Nanobody variants against the molybdopterin synthase catalytic subunit

Target sequence: MIDNWLREIKENPQSKSAGMILIHNGIVRETSKDGKPVKGMKLSYDAKKLNEIIHDIKTKQGIVDVRVWINEGELKVGDDIMIVLVAGRLRTDVFPALQELVGKIKNEVVNEEEIF

Starting nanobody, numbered sequentially like the target: QVQLQESGGGLVAAGGSLRLSCAASGNGFSEYEMGWYRQAPGKERELVASIDPDGDTKYADSVKGRFTISRDNAKNTVYLAMASLKPEDTAVYYCAAIRVIVYKGPGSIYRVDAYWGQGTQVTVSS

Computed backbone of the complex, before any changes:
């Protein structure tokens, strides 16, 4: 998945203005934020909200490409939660955009239910 | 693969009117959300107005009641009618065509296609 996305972006003539690609890969940890042992995670997401958020991120100046994959279902420790990609012109465009995108996905889009 | 060309910009006195047009070439115009964005010197680009495939519109608060977005899918064209223009409306106006694409599979992949015009200058003199 990630290797294919990188290849597609680098081969796309419309992406030649991109000077940076940044990727967030969320993974199920063996412990919660509070340090409790985690056996897995139930993951769901709001597709309508996701559409709105990635639309908004793509309209930001300097952003060339936005891609999101969310691993909906029952997940085990070590499984991917999501893969989020932002490609853009400059680091100063891309870092804030990815930070906002991931933050909104976690706060407004996904429901992560850890299983103890 | 959408190409966008804006027209209709120019110099106008405060209180005047302009009509911007954006002609699209390529396939699938009716599936895109079309929008007008503007950028004044030293400012970030901001949404002015958008119209989705179903005809639902959104406007920035600063232009509500003065600007109207419309689309003609038969002509592959989106319009921005601007009335009661103010010096604060001075900017380069950009047309955009935006679509979220979903590839179905084990966990669907979400992508965004976005195409931008070259921009047209609108200058409102006091």
């Amino acid at each position: 998945m990630i290797d294919n996305w990188l290849r597609e972006i680098k081969e796309n003539p419309q992406s030649k203005s991109a000077g940076m690609i940044l990727i967030h890969n969320g993974i199920v940890r063996e412990t919660s934020k509070d340090g409790k042992p985690v056996k897995g995670m139930k993951l769901s997401y709001d597709a309508k909200k996701l559409n709105e958020i990635i639309h908004d991120i793509k309209t930001k100046q300097g952003i060339v490409d936005v891609r999101v994959w969310i691993n909906e279902g029952e997940l085990k420790v070590g499984d991917d939660i999501m893969i989020v990609l932002v490609a853009g012109r400059l680091r100063t465009d891309v870092f804030p955009a990815l930070q906002e995108l991931v933050g909104k996905i976690k706060n407004e889009v996904v429901n992560e239910e850890e299983i103890f | 693969q959408v190409q966008l060309q804006e027209s209709g910009g120019g110099l106008v006195a405060a209180g005047g009117s302009l009509r911007l047009s954006c002609a699209a070439s390529g396939n699938g115009f009716s599936e895109y959300e079309m929008g007008w964005y503007r950028q004044a010197p030293g400012k970030e680009r901001e949404l002015v107005a958008s119209i989705d495939p179903d005809g639902d519109t959104k406007y920035a608060d600063s232009v509500k009641g003065r600007f109207t977005i419309s689309r003609d899918n038969a002509k592959n064209t989106v319009y921005l009618a601007m009335a009661s223009l103010k010096p604060e409306d001075t900017a380069v106006y950009y047309c955009a065509a935006i679509r979220v694409i979903v590839y179905k599979g084990p966990g669907s992949i979400y992508r965004v296609d976005a195409y931008w015009g070259q921009g047209t200058q609108v200058t409102v003199s006091s």

All structures and binding outcomes here come from computational prediction, not measurement.

The starting nanobody is the template, the best design so far. Its CDR3 residue Val112 rests against target Ile54 and Lys58. Is V112I predicted to help binding, hinder it, or neither?

Result: A major hindrance. No reliable bound structure emerges. Isoleucine adds only a methyl group, which suggests that this site has little spare room.

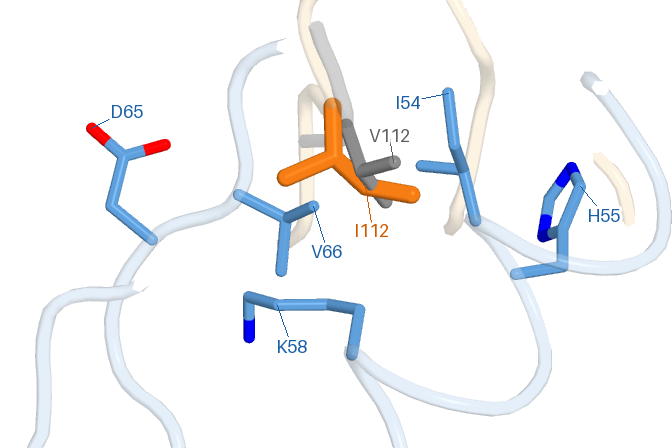
V112I near target Ile54, Lys58 and Val66, with the old side chain gray, the new one orange and target residues blue. Throughout, dashed lines are the polar contacts of just the one model drawn; the description keeps to bonds found in a majority of the models.

Gly107, in the binder's CDR3, forms a backbone hydrogen bond with target Trp69. Does G107R give stronger predicted binding than the template?

Result: No, predicted binding weakens sharply, and the binder's placement becomes uncertain. Glycine permits backbone angles that other residues resist, so a side chain may distort the loop here.

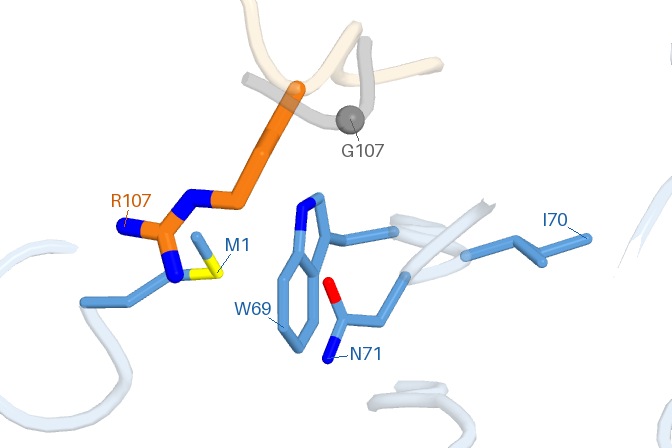
G107R near target Met1, Trp69 and Ile70.

In CDR3, Val100 touches target Asn51 and Ile54, Ile109 touches Met1, Trp5 and Trp69, and Arg111 lies against the similarly charged Arg67. Is combining V100L, I109T and R111N likely to harm binding?

Result: Yes, it is predicted to be very harmful. With no dependable model of the complex and all three replacements made together, the cause stays open.

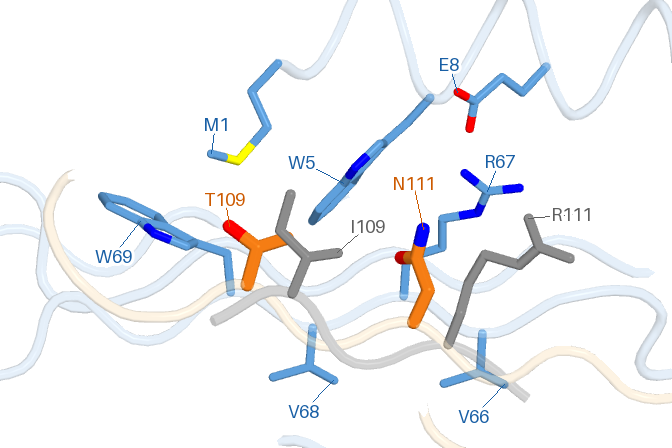
I109T and R111N near target Met1, Trp5, Arg67 and Trp69.

The binder's Tyr115, at the end of CDR3, only grazes target Gln14. How would Y115E change predicted engagement with the target?

Result: It weakens engagement, leaving no convincing docked arrangement. Such a faint contact hardly explains the loss; the aromatic ring may instead support the loop itself.

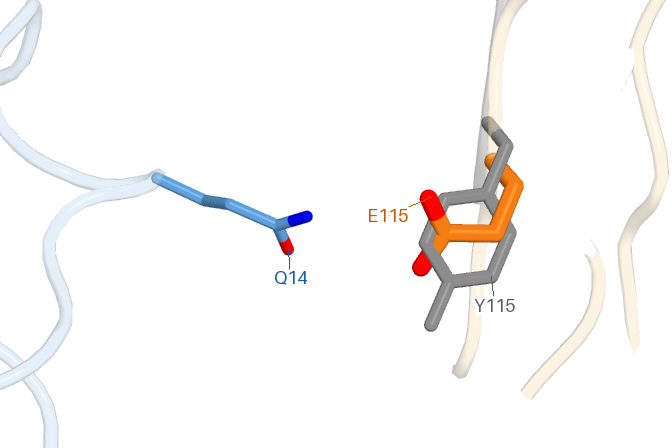
Y115E near target Gln14.

In CDR3, Ile98 leans on target His55, and Val100 on Asn51 and Ile54. Tyr110 nestles among target Tyr45, Leu50, Ile54 and Val68, hydrogen-bonding to Tyr45 and pairing backbones with Val68. Are I98R, V100W and Y110V together bad news for predicted binding?

Result: Yes, it suffers badly, and the complex cannot be modelled with confidence. Valine lacks tyrosine's reach and hydroxyl, while arginine and tryptophan could crowd the target helix, but none is tested separately.

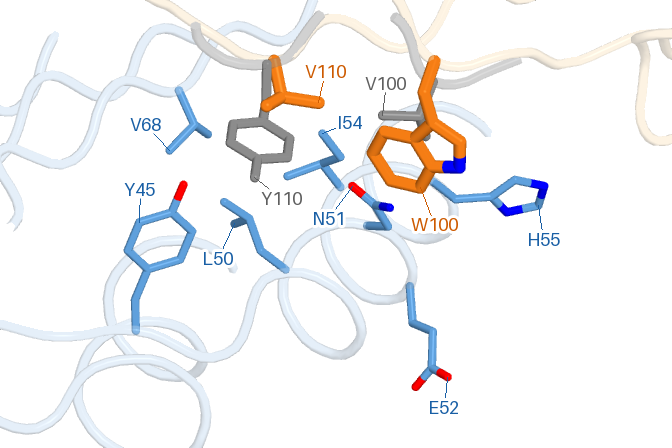
Y110V and V100W, laid onto the template's pose, near target Tyr45, Leu50, Asn51 and Ile54.

Binder Gly107 bonds through its backbone to target Trp69, Ser108 brushes Tyr45 and the Val68 to Ile70 strand, and Tyr110 sits among Tyr45, Leu50, Ile54 and Val68. Can a variant with G107A, S108G and Y110I out-bind the template in the prediction?

Result: No, it falls far short and finds no settled position. Altered loop flexibility and the missing aromatic ring are both plausible causes.

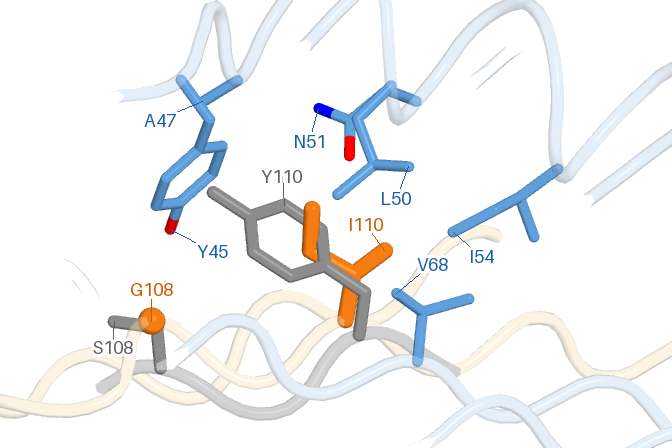
Y110I and S108G near target Tyr45, Leu50, Ile54 and Val68.

Glu33, in CDR1, touches and hydrogen-bonds to target His55, while the CDR3 backbone at Pro106 and Gly107 bonds to Trp69. What is the predicted verdict on E33L, P106Y and G107Y together: help, hindrance or neither?

Result: A major hindrance, with no trustworthy bound structure. Proline and glycine often shape turns, and tyrosines may not hold the same shape, though the replacement at 33 could also contribute.

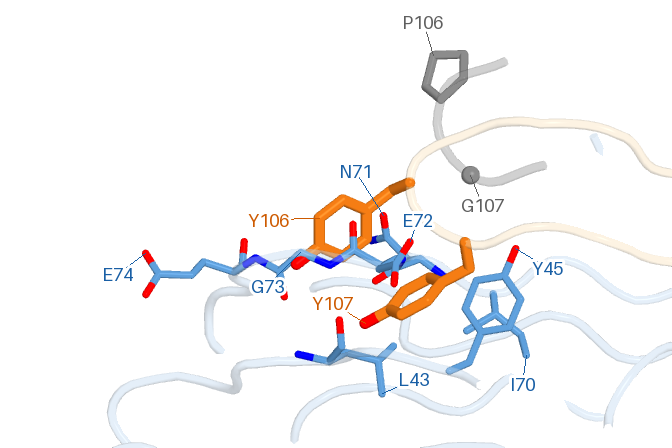
G107Y and P106Y, laid onto the template's pose, near target Tyr45, Ile70 and Asn71.

The binder's own Lys58, in CDR2, and Tyr103, in CDR3, have no consistent target contact, while Arg111 lies against target Arg67. Do K58D, Y103I and R111I bring stronger predicted binding?

Result: No, predicted binding weakens. Ile111 still touches Arg67, now without the like-charge pairing, and binder Val112 gains a backbone hydrogen bond with target Val66. Positions 58 and 103 still lack steady contacts. These apparently favorable changes do not explain the decline.

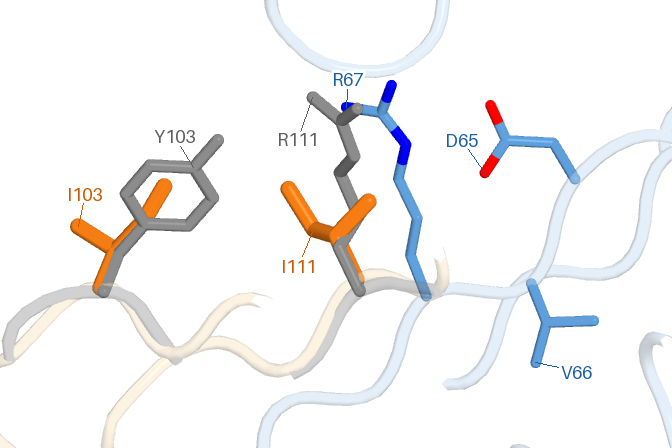
R111I and Y103I, with target Asp65, Val66 and Arg67.

In CDR3, Pro106 bonds through its backbone to target Trp69, Tyr110 fills the space between Tyr45, Leu50, Ile54 and Val68, and Ala114 touches target Lys58. Are P106Y, Y110L and A114L likely to harm binding?

Result: Yes, severe harm is predicted, and the docking becomes unreliable. Leucine, like valine and isoleucine, cannot supply Tyr110's side-chain hydrogen bond. That fits all three losses, but each includes other replacements.

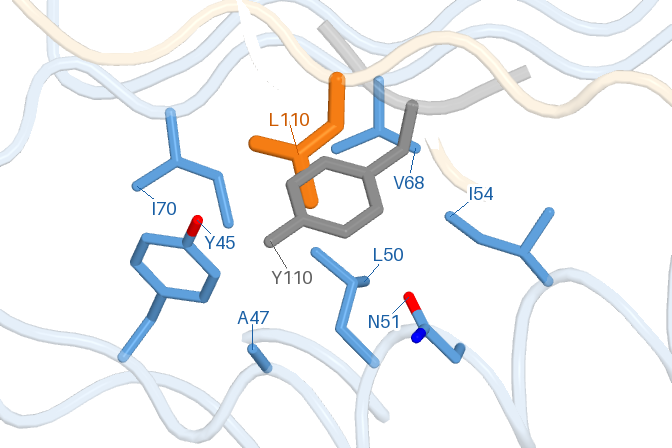
Y110L near target Tyr45, Leu50, Ile54 and Val68.

Binder Val112 sits against target Ile54 and Lys58. How would V112Y change predicted engagement?

Result: It weakens engagement greatly, and no credible complex appears. A site that seems too tight for isoleucine probably cannot house an aromatic ring.

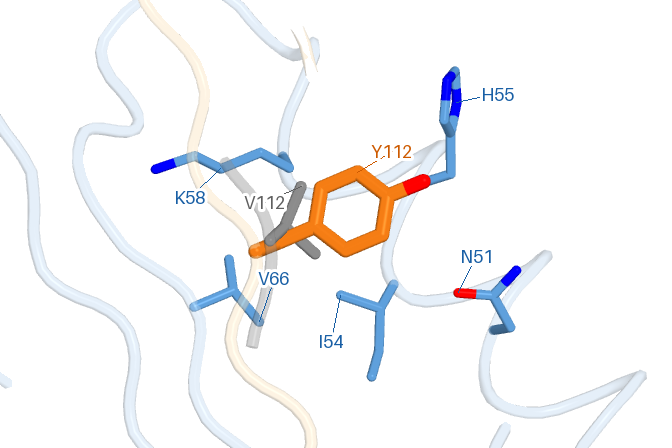
V112Y near target Ile54, His55, Lys58 and Val66.

Binder Gly107 meets target Trp69 through its backbone. Is G107Q bad news for predicted binding?

Result: Yes, it suffers, though less than with arginine, and the bound arrangement is again uncertain. Glutamine is uncharged, so side-chain bulk or backbone strain is a likelier shared cause than charge.

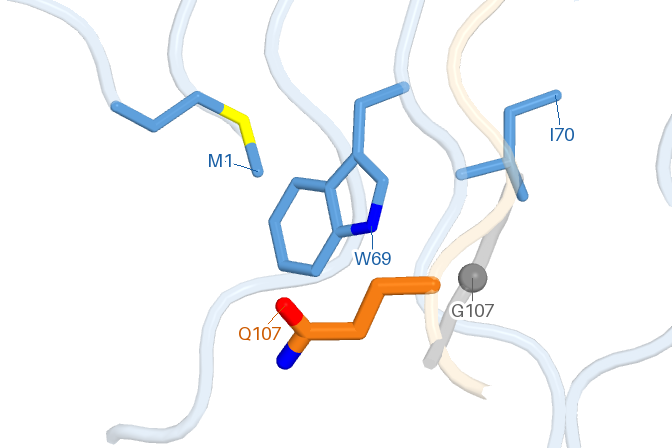
G107Q near target Met1, Trp69 and Ile70.

The binder's Tyr103 makes no lasting contact with the target. Can Y103I alone out-bind the template in the prediction?

Result: No, it roughly ties, and the template stays. Ile103 also remains clear of the target. This suggests that the earlier loss with K58D, Y103I and R111I owes more to one or both of the other replacements.

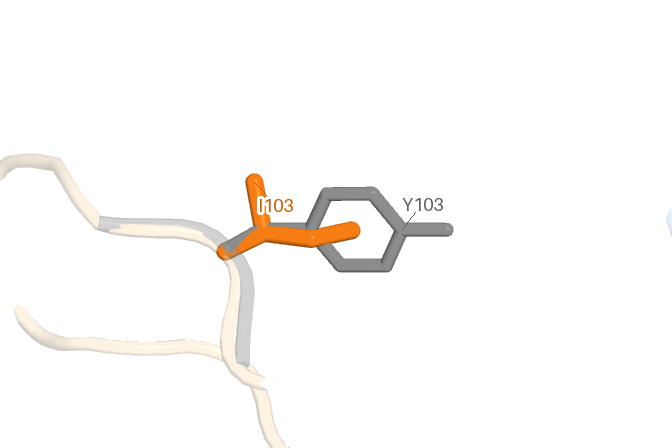
Y103I, with no target residue close enough to be drawn.

Binder Val112 contacts target Ile54 and the positively charged Lys58. Is V112E a predicted help, a hindrance, or neither?

Result: A major hindrance, with the binder's position unresolved. Glutamate could in principle pair with lysine, but it is longer than valine and brings a charge beside nonpolar Ile54. Together with isoleucine and tyrosine, it points to a need for a compact nonpolar side chain.

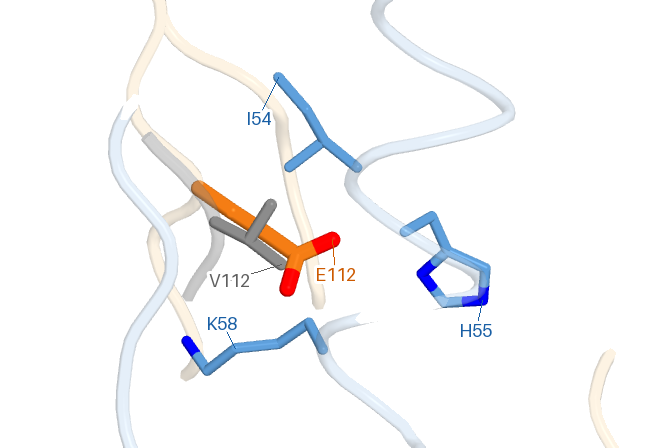
V112E near target Ile54, His55 and Lys58.

Ile98, early in the binder's CDR3, rests on target His55. Does I98V bring stronger predicted binding?

Result: Yes, stronger binding is predicted, and this variant becomes the template. Val98 keeps the His55 contact with one less methyl group. The smaller side chain may let the helix settle more comfortably, although the contacts show no clear reason.

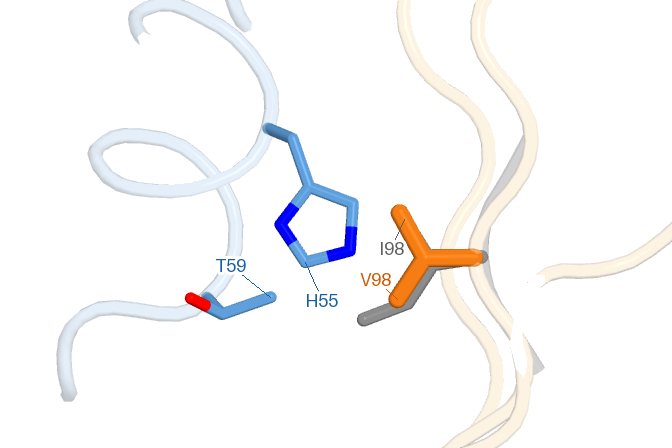
I98V near target His55 and Thr59.

The binder's Ser108 lightly brushes target Tyr45, Val68, Trp69 and Ile70. Is S108T likely to harm binding?

Result: No, it is predicted to be beneficial, and it joins I98V in the template. Thr108 forms a backbone-to-backbone hydrogen bond with target Ile70. Threonine favors extended backbones, which may help the loop align with the target strand.

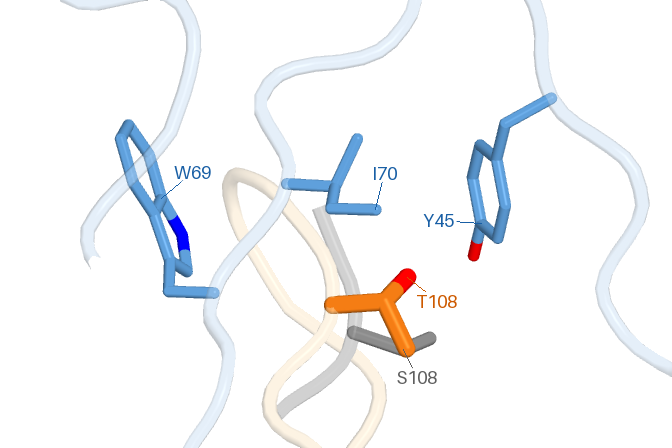
S108T near target Tyr45, Trp69 and Ile70.

Binder Glu33 touches and hydrogen-bonds to target His55, Thr108 pairs backbones with Ile70, and Ile109 lies on Met1, Trp5 and Trp69. How would E33T, T108S and I109T change predicted engagement?

Result: They strengthen it greatly, and all three pass into the template. Thr33 keeps touching His55 without the hydrogen bond. The restored Ser108 retains the Ile70 backbone bond, which therefore does not require threonine, and hydrogen-bonds to target Tyr45. Thr109 only skims its target neighbors.

Elsewhere, binder Lys58 forms a salt bridge with target Glu52, framework Arg45 meets target Gln61, Val100 reaches His55, and Arg111 stops pressing against Arg67. The binder seems to reseat itself, perhaps helped by losing a negative charge near the helix bearing Glu52. No single replacement can take the credit, and I109T also appears in an earlier variant that fares much worse.

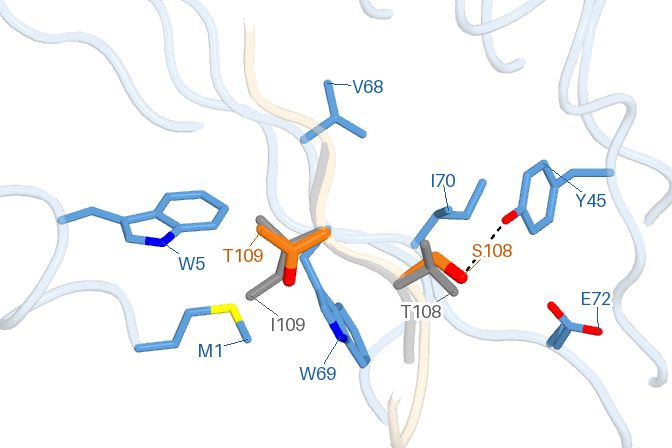
T108S and I109T near target Met1, Trp5, Tyr45, Trp69 and Ile70.

In the template's CDR3, Val98 touches target His55, Val100 touches Asn51, Ile54 and His55, and Val112 touches Ile54, Lys58 and Val66. Are V98S, V100T and V112F bad news for predicted binding?

Result: Yes, it suffers heavily, with no reliable complex, and the template stays. Phenylalanine fits the pattern of oversized residues at 112, though the new hydroxyls at 98 and 100 may also spoil nonpolar packing.

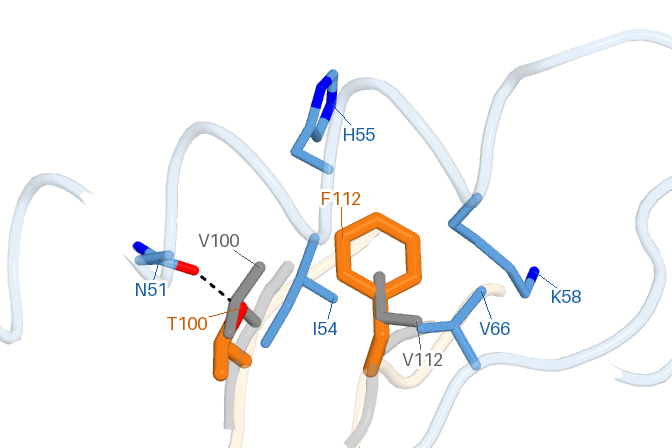
V112F and V100T near target Asn51, Ile54, His55, Lys58 and Val66.

The best design overall carries E33T, I98V and I109T, with serine back at 108. Its interface is confidently modelled, and it is predicted to bind far better than the start.

Final sequence: QVQLQESGGGLVAAGGSLRLSCAASGNGFSEYTMGWYRQAPGKERELVASIDPDGDTKYADSVKGRFTISRDNAKNTVYLAMASLKPEDTAVYYCAAVRVIVYKGPGSTYRVDAYWGQGTQVTVSS

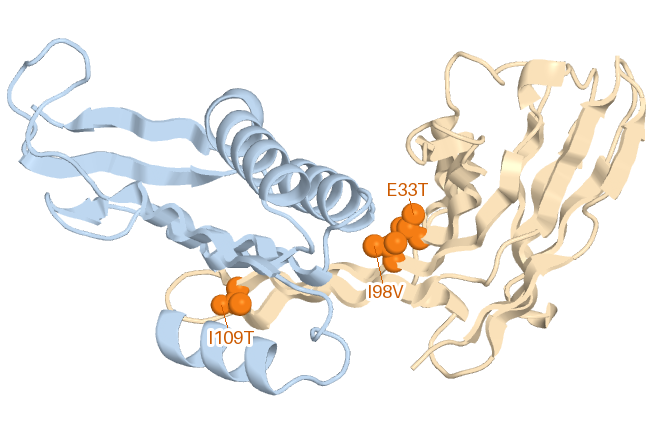
The final complex, with the target pale blue, the binder pale orange and side chains that differ from the start as orange spheres.

The predictions favor a binder that covers the target helix from Leu50 to Thr59 while pairing with the strand from Val68 to Ile70. Along the helix, they favor compact side chains: valines at 98, 100 and 112 and threonine at 33 around target Ile54 and His55, with Ala114 against target Lys58. Single replacements support valine at 98 and 112; the others are tested only in groups.

Along the strand, the favored design keeps Pro106 and Gly107 beside target Trp69, a small hydroxyl-bearing residue at 108 and threonine at 109. Tyr110 appears to be the anchor, joining aromatic packing between helix and strand with hydrogen bonds to target Tyr45 and Val68.

Around this core, binder Lys58 and Arg111 form salt bridges with target Glu52 and Glu8, although Arg111 remains near Arg67. Framework Tyr37 and Trp116 rest on target Thr59, while Gln39 and Arg45 hydrogen-bond to Gln61. Position 103 tolerates isoleucine.

The predictions argue against anything larger than valine at 112, replacing Gly107, glutamate at 115 and, less conclusively, trading Tyr110 for an aliphatic residue.